Engineer: The target is an IPExxxVDY family protein, with this sequence: MVTHKLIYDEEMEEPFTLVAIHSSEEEYKVAYLMNQHLNTRFKRRRIDIDLPSKSLMITFPIFDFLDELNYAQFHLVSNKCRTVEASLQSSGGLFSEIDSEKVTNHFLLPEFKKVDFFLKIYSDFENVSLQSLVSQINNIAQIVSAYVVETETIKSKNNLIFD

The starting nanobody, numbered sequentially along its chain, is: QVQLQESGGGLVQPGGSLRLSCAASGFTFRVVAMSWVRQAPGEGREWVSRINWDTGKIYYADSVKGRFTIARDNVKNTLYLLMDSLKSDDTAVYYCARLEQNPDTFTGKLYWGQGTQVTVSS

Analyst: Every structure and outcome here is computed, and none comes from a measurement.

Engineer: What does T107H, in the binder's CDR3, do?

Analyst: It is predicted to be severely damaging. Threonine rests against target V148 and E150, whereas with histidine the model finds no reliable placement for the binder. The polar ring may suit that patch poorly. The starting design remains the parent sequence.

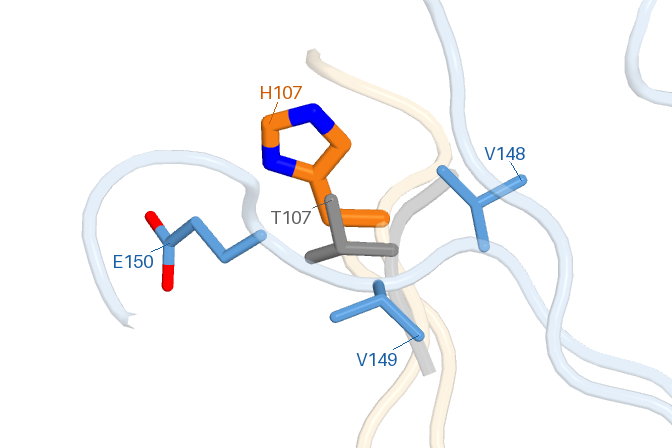
T107H beside target V148, V149 and E150, with the old side chain gray, the new one orange and target residues blue. In every panel, a dashed line is a polar contact in that particular model; the text follows the consensus of the predictions, so the two can differ.

Engineer: And T107Y at the same position?

Analyst: This mutant is more likely to bind, by the model, and becomes the parent sequence. Tyrosine keeps the contacts with target V148 and E150 and adds V149, while the binder's neighbouring F106 gains packing against target L130 and V148. The broad phenol ring plausibly seats this part of the loop better than threonine or histidine can.

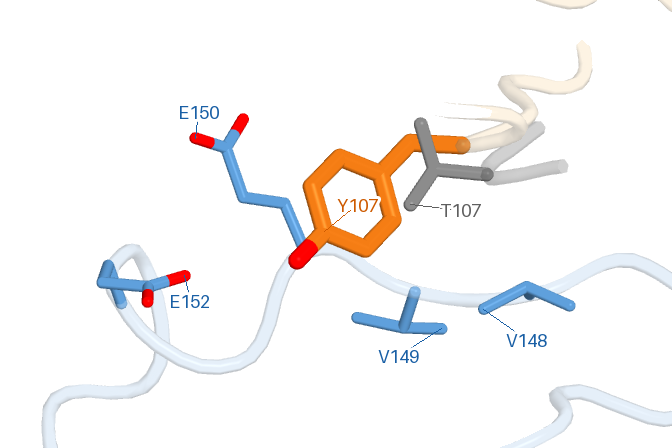
T107Y with target V148, V149, E150 and E152.

Engineer: How about R50S/Y107I, in CDR2 and CDR3?

Analyst: The pair is predicted to be very damaging and is not kept. In the parent sequence, R50 hydrogen-bonds to the backbone of target N138 and I143, and Y107 covers target V148 to E150. The mutant has no dependable pose. Serine is probably too short for those bonds, and isoleucine has no flat ring, but their effects cannot be separated.

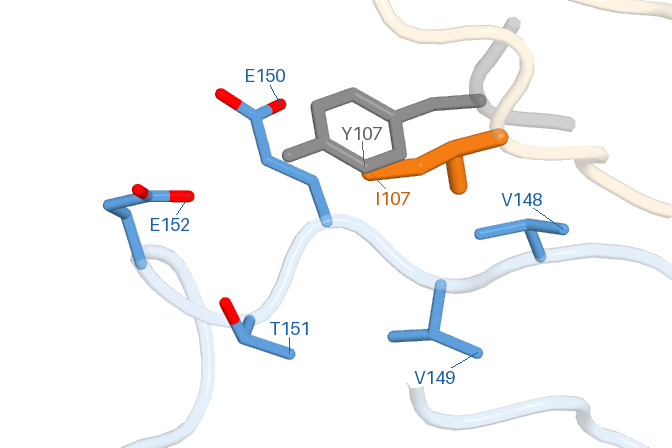
Y107I laid onto the earlier design's pose, near target V148 to E152.

Engineer: What happens with V32I in CDR1?

Analyst: The prediction is advantageous, so I32 joins Y107 in the parent sequence. Neither valine nor the slightly larger isoleucine makes lasting contact with the target. Elsewhere, binder Y59 gains packing against target N139. An indirect effect on loop shape is possible, but the contacts at position 32 do not explain the gain.

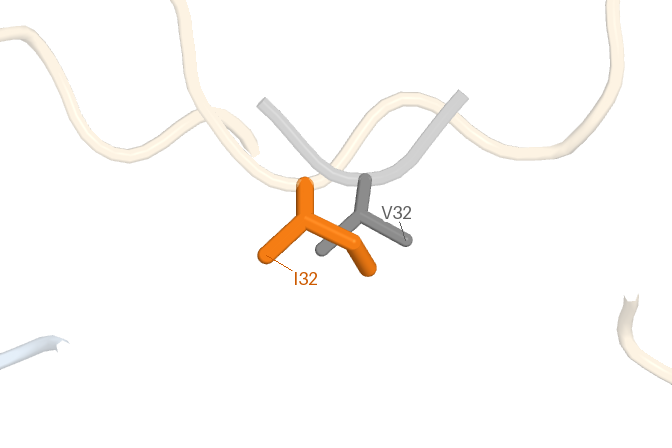
V32I, with no target residue near enough to be drawn.

Engineer: What does Y107L do in CDR3?

Analyst: By the model, it makes the nanobody much less likely to bind. Leucine touches target V148, V149 and E150 just as tyrosine does, so the contacts alone do not account for the drop. Tyrosine's flat shape or hydroxyl may supply something that hydrophobic bulk does not. Y107 stays.

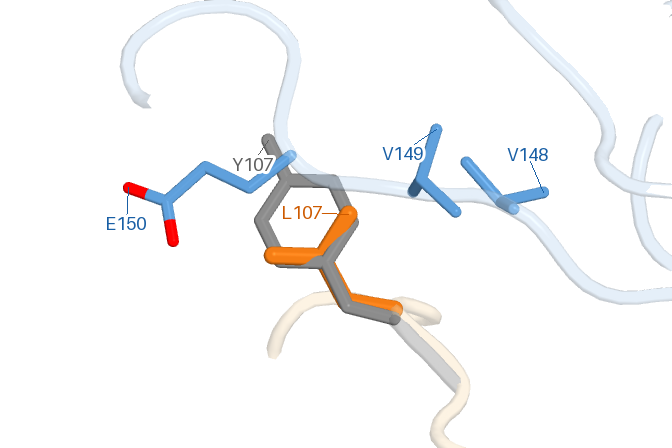
Y107L against target V148, V149 and E150.

Engineer: And with an amide there, Y107N?

Analyst: That is predicted to be heavily damaging. Tyrosine's packing along target V148 to E150 gives way to a complex the model cannot place with confidence. Asparagine is small and polar, and probably cannot cover the same surface. The parent sequence is unchanged.

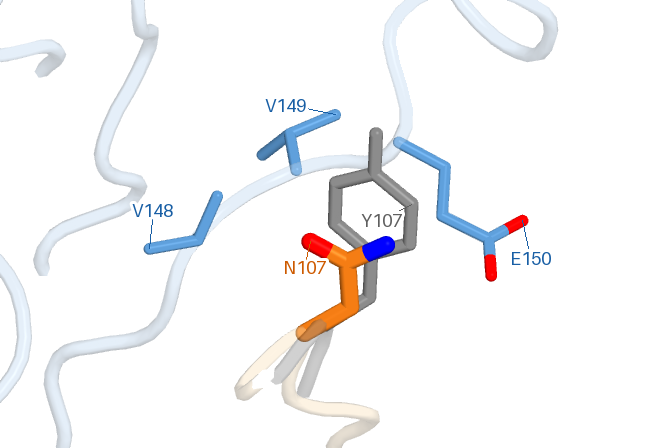
Y107N near target V148, V149 and E150.

Engineer: How does R50F/Y59H fare, with both substitutions in CDR2?

Analyst: This mutant is far less likely to bind, by the model, and is dropped. In the current parent sequence, R50 hydrogen-bonds to the backbone of target N138, I140, A141 and I143. Binder Y59 bonds to the backbone of target N139 and lies against N139 and A141. No credible pose emerges for the mutant. Arginine can donate hydrogen bonds to several carbonyls at once and phenylalanine's side chain to none, which may explain the loss, though Y59H could contribute.

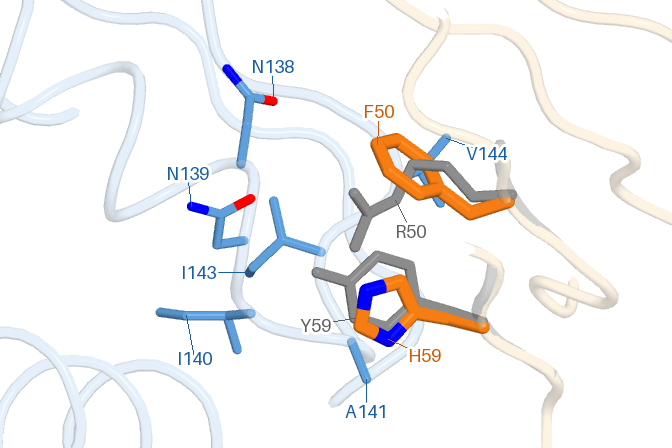
R50F/Y59H laid onto the earlier design's pose, with target N138 to A141, I143 and V144.

Engineer: What about G108T in CDR3?

Analyst: It comes out as strongly damaging in the prediction, so glycine is retained. Binder G108 makes a main-chain hydrogen bond with the main chain of target V148, and with threonine the binder's placement becomes uncertain. Such a close approach probably leaves little room for a branched side chain, or needs backbone angles that glycine adopts more easily.

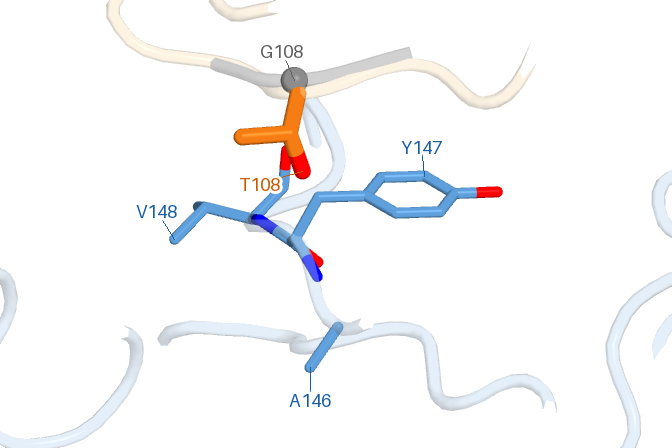
G108T superimposed on the earlier design's pose, beside target A146, Y147 and V148.

Engineer: What is the effect of F106S in the same loop?

Analyst: Binding becomes much less likely, by the model. Phenylalanine sits against target L130, Q131, V134 and V148, a mostly hydrophobic patch, while serine only grazes V148. Giving up that packing for a small polar group, with nothing gained elsewhere, is a plausible cause. The substitution is not carried forward.

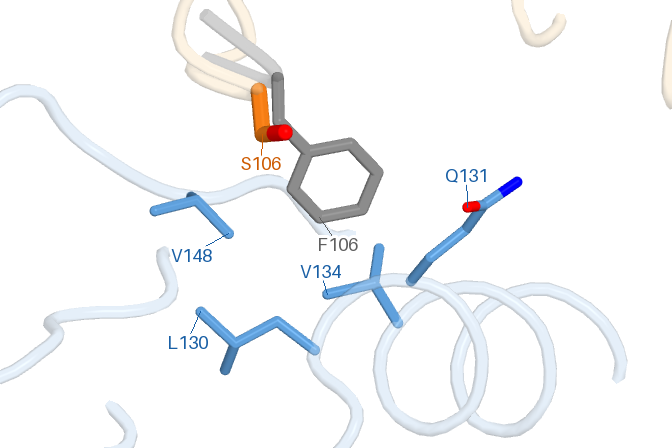
F106S with target L130, Q131, V134 and V148.

Engineer: And G108Y, also in CDR3?

Analyst: The model predicts it to be severely damaging, and G108 stays. Where glycine pairs with the backbone of target V148, tyrosine yields no trustworthy complex. Two quite different side chains now fare badly here, which supports the inference that glycine's small size or flexibility matters.

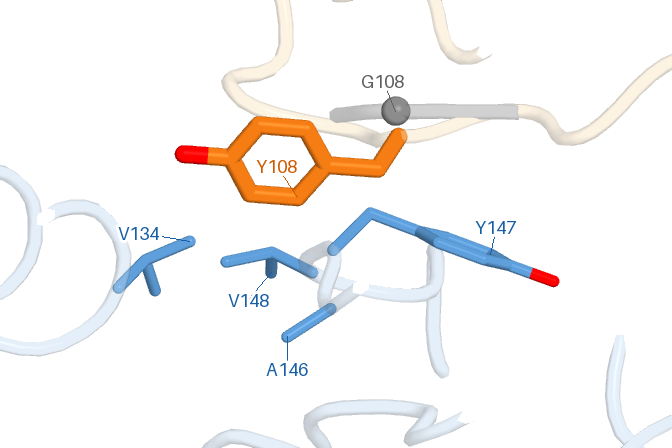
G108Y laid onto the earlier design's pose, among target V134, A146, Y147 and V148.

Engineer: What comes of A33I/F106G, in CDR1 and CDR3?

Analyst: Together they are predicted to be advantageous, and both enter the parent sequence. Alanine has no stable target contact, but isoleucine reaches target N138, and binder N52 gains a hydrogen bond to that residue's backbone. Glycine at 106 gives up phenylalanine's packing on target L130, Q131 and V134 and only brushes V148.

Serine loses the same packing with the opposite outcome. The new contacts around target N138 may compensate here, or glycine may let the loop bend in a way serine cannot. Neither substitution appears alone, so neither can take the credit.

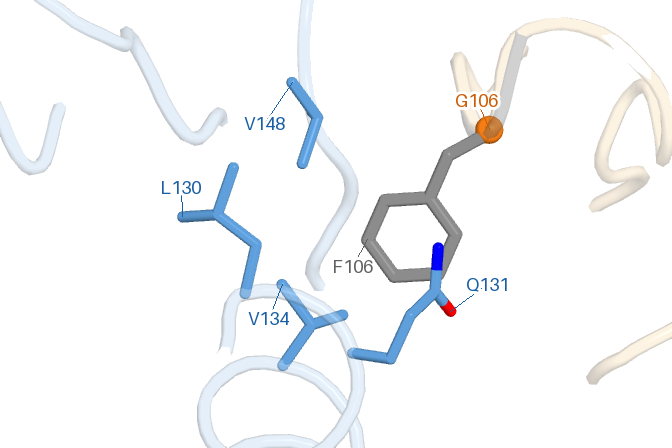
F106G with target L130, Q131, V134 and V148.

Engineer: How does L110H do, further along CDR3?

Analyst: It is less likely to bind, by the model, so L110 remains. Leucine packs against target H22, S145 and Y147. Histidine still meets H22 and Y147 and forms a hydrogen bond with S145, but binder N52 loses its bond to the backbone of target N138. A new hydrogen bond need not be a net gain, and this one may not repay the cost of taking a polar ring out of water.

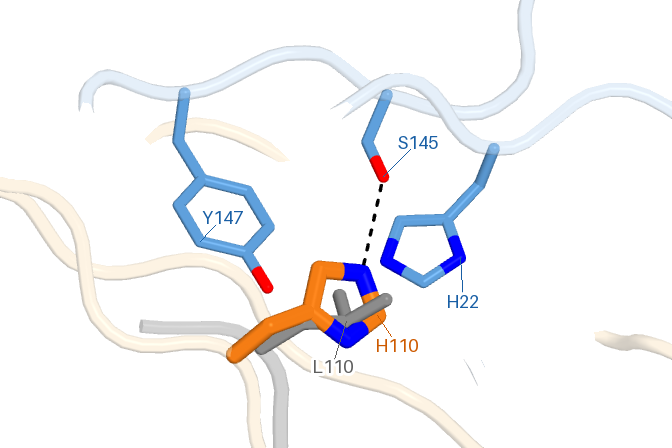
L110H beside target H22, S145 and Y147.

Engineer: What about R50D/Y107W, in CDR2 and CDR3?

Analyst: This combination is predicted to be highly damaging and is set aside. Binder R50 bonds to the backbone of target N138, I140 and I143 and leans on V144, while Y107 lies along target V148 to E150. The mutant has no reliable binding arrangement. Short, negatively charged aspartate is a poor partner for backbone carbonyls, which could be enough to explain the result, so tryptophan's own effect is unknown.

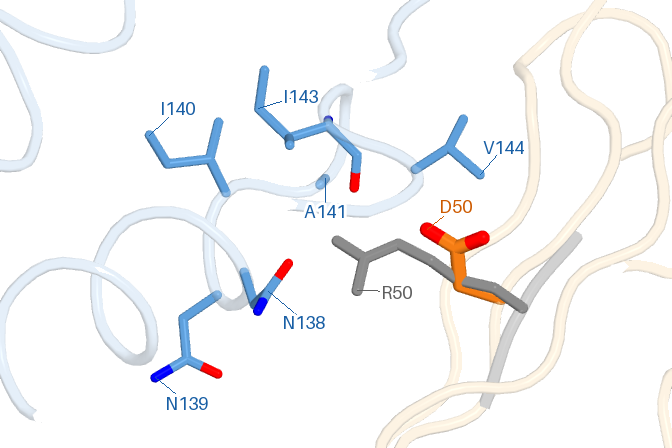
R50D laid onto the earlier design's pose, facing target N138 to A141, I143 and V144.

Engineer: And L99K/L110D, both in CDR3?

Analyst: The model makes this mutant far less likely to bind. Both leucines rest on target Y147, and L110 also meets target H22 and S145. With lysine and aspartate, the binder cannot be placed confidently. Burying charges against that aromatic ring is probably costly, although the share of each substitution is unclear. The parent sequence keeps both leucines.

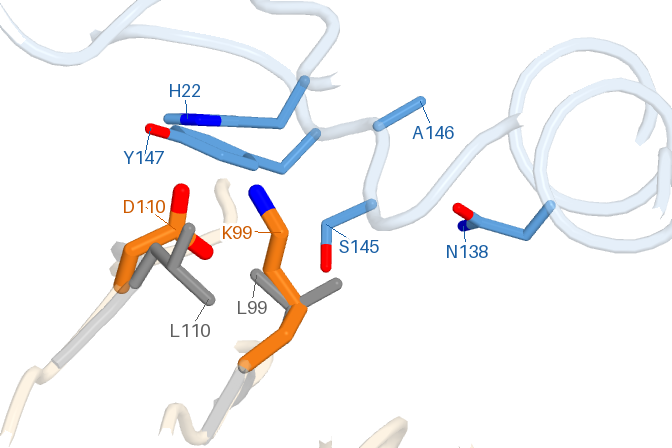
L99K/L110D superimposed on the earlier design's pose, near target H22, S145 and Y147.

Engineer: What does R50G/L99W do, across CDR2 and CDR3?

Analyst: It is predicted to be damaging and is not adopted. The binder also takes a different pose. In the parent sequence, R50 holds the backbone of target N138, I140 and I143, and L99 touches target Y147. In the mutant, G50 just skims target M57, and W99 lies against target I58, C81 and T83. Removing the arginine may release the original site while tryptophan favors another, so these contacts say little about how tryptophan fits the original one.

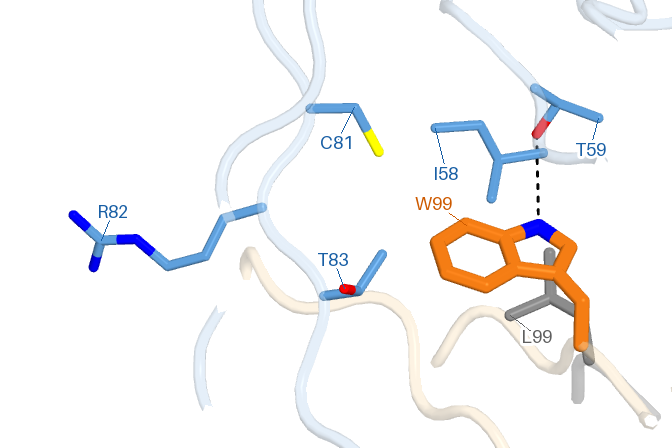
L99W with the old binder laid onto the new pose, near target I58, T59, C81, R82 and T83.

Engineer: How about Y107N/K109Y in CDR3?

Analyst: By the model, it is much less likely to bind, and the parent sequence stands. Asparagine keeps only target E150 from tyrosine's V148 to E150 patch. Binder K109 hardly reaches target Y147, whereas Y109 hydrogen-bonds to target E150, and binder W47 gains contact with target H22. However, binder N52 and Y59 lose their hydrogen bonds to target N139, and binder R45 loses its backbone bond to target S24. Y107N alone is already very damaging in an earlier parent sequence, and K109Y evidently does not rescue it.

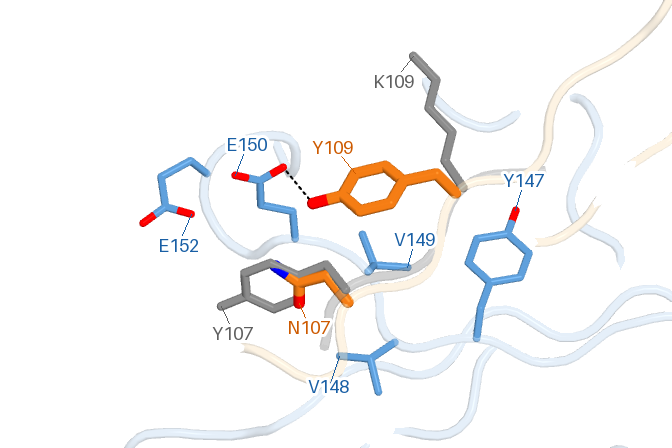
Y107N/K109Y with target Y147 to E150 and E152.

Engineer: What happens with R50F/N52Y in CDR2?

Analyst: The predicted effect is severely damaging, and neither substitution is kept. Binder R50 bonds to the backbone of target N138, I140 and I143, and binder N52 to target N139 and the backbone of N138. With two aromatic replacements, the model settles on no convincing pose. Bulky rings probably cannot reproduce this close polar network.

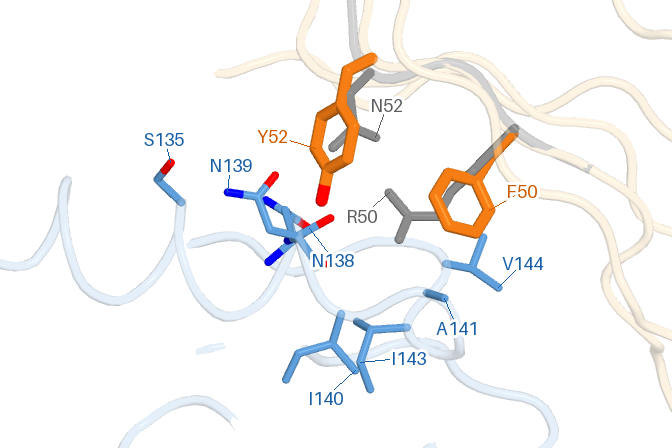
R50F/N52Y laid onto the earlier design's pose, with target S135, N138 to A141, I143 and V144.

Engineer: Which design is best overall?

Analyst: The one carrying V32I/A33I/F106G/T107Y. By the model, it is far more likely to bind than the starting nanobody, and its interface is predicted with confidence. Its sequence is: QVQLQESGGGLVQPGGSLRLSCAASGFTFRVIIMSWVRQAPGEGREWVSRINWDTGKIYYADSVKGRFTIARDNVKNTLYLLMDSLKSDDTAVYYCARLEQNPDTGYGKLYWGQGTQVTVSS

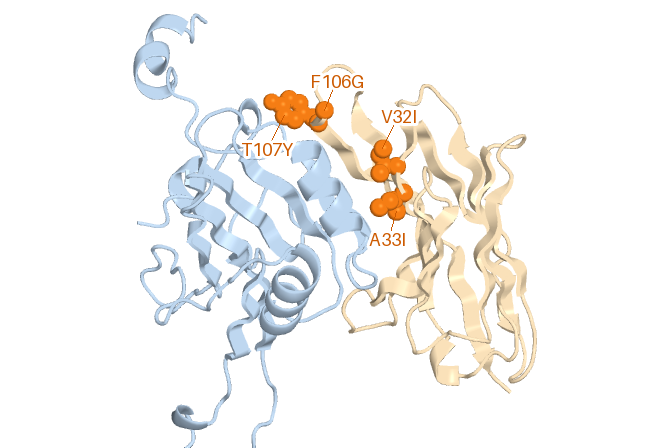
The whole final complex, with the target pale blue, the binder pale orange and the V32I/A33I/F106G/T107Y side chains as orange spheres.

Engineer: What does this target want from a binder?

Analyst: The predictions favor hydrogen-bond donors facing the target from N138 to I143, supplied by binder R50, N52 and Y59. Every mutant lacking R50 fares worse, although each also carries a second substitution. Along target S145 to E150, they favor a CDR3 with tyrosine at 107, glycine at 108 for the backbone pairing, and leucines at 99 and 110 against target Y147.

In CDR1, they favor isoleucine at 32, which has no lasting target contact, and isoleucine at 33 when paired with glycine at 106 in CDR3. The framework also takes part in the modelled interface, though no mutant probes it: binder R45 forms a salt bridge with target D116, W47 rests on target V144, and W112 on target K114.

The predictions argue against histidine, leucine or asparagine at binder position 107, added bulk at 108, serine alone at 106, and polar or charged replacements for the leucines. They also disfavor new contacts that come at the expense of the CDR2 hydrogen bonds.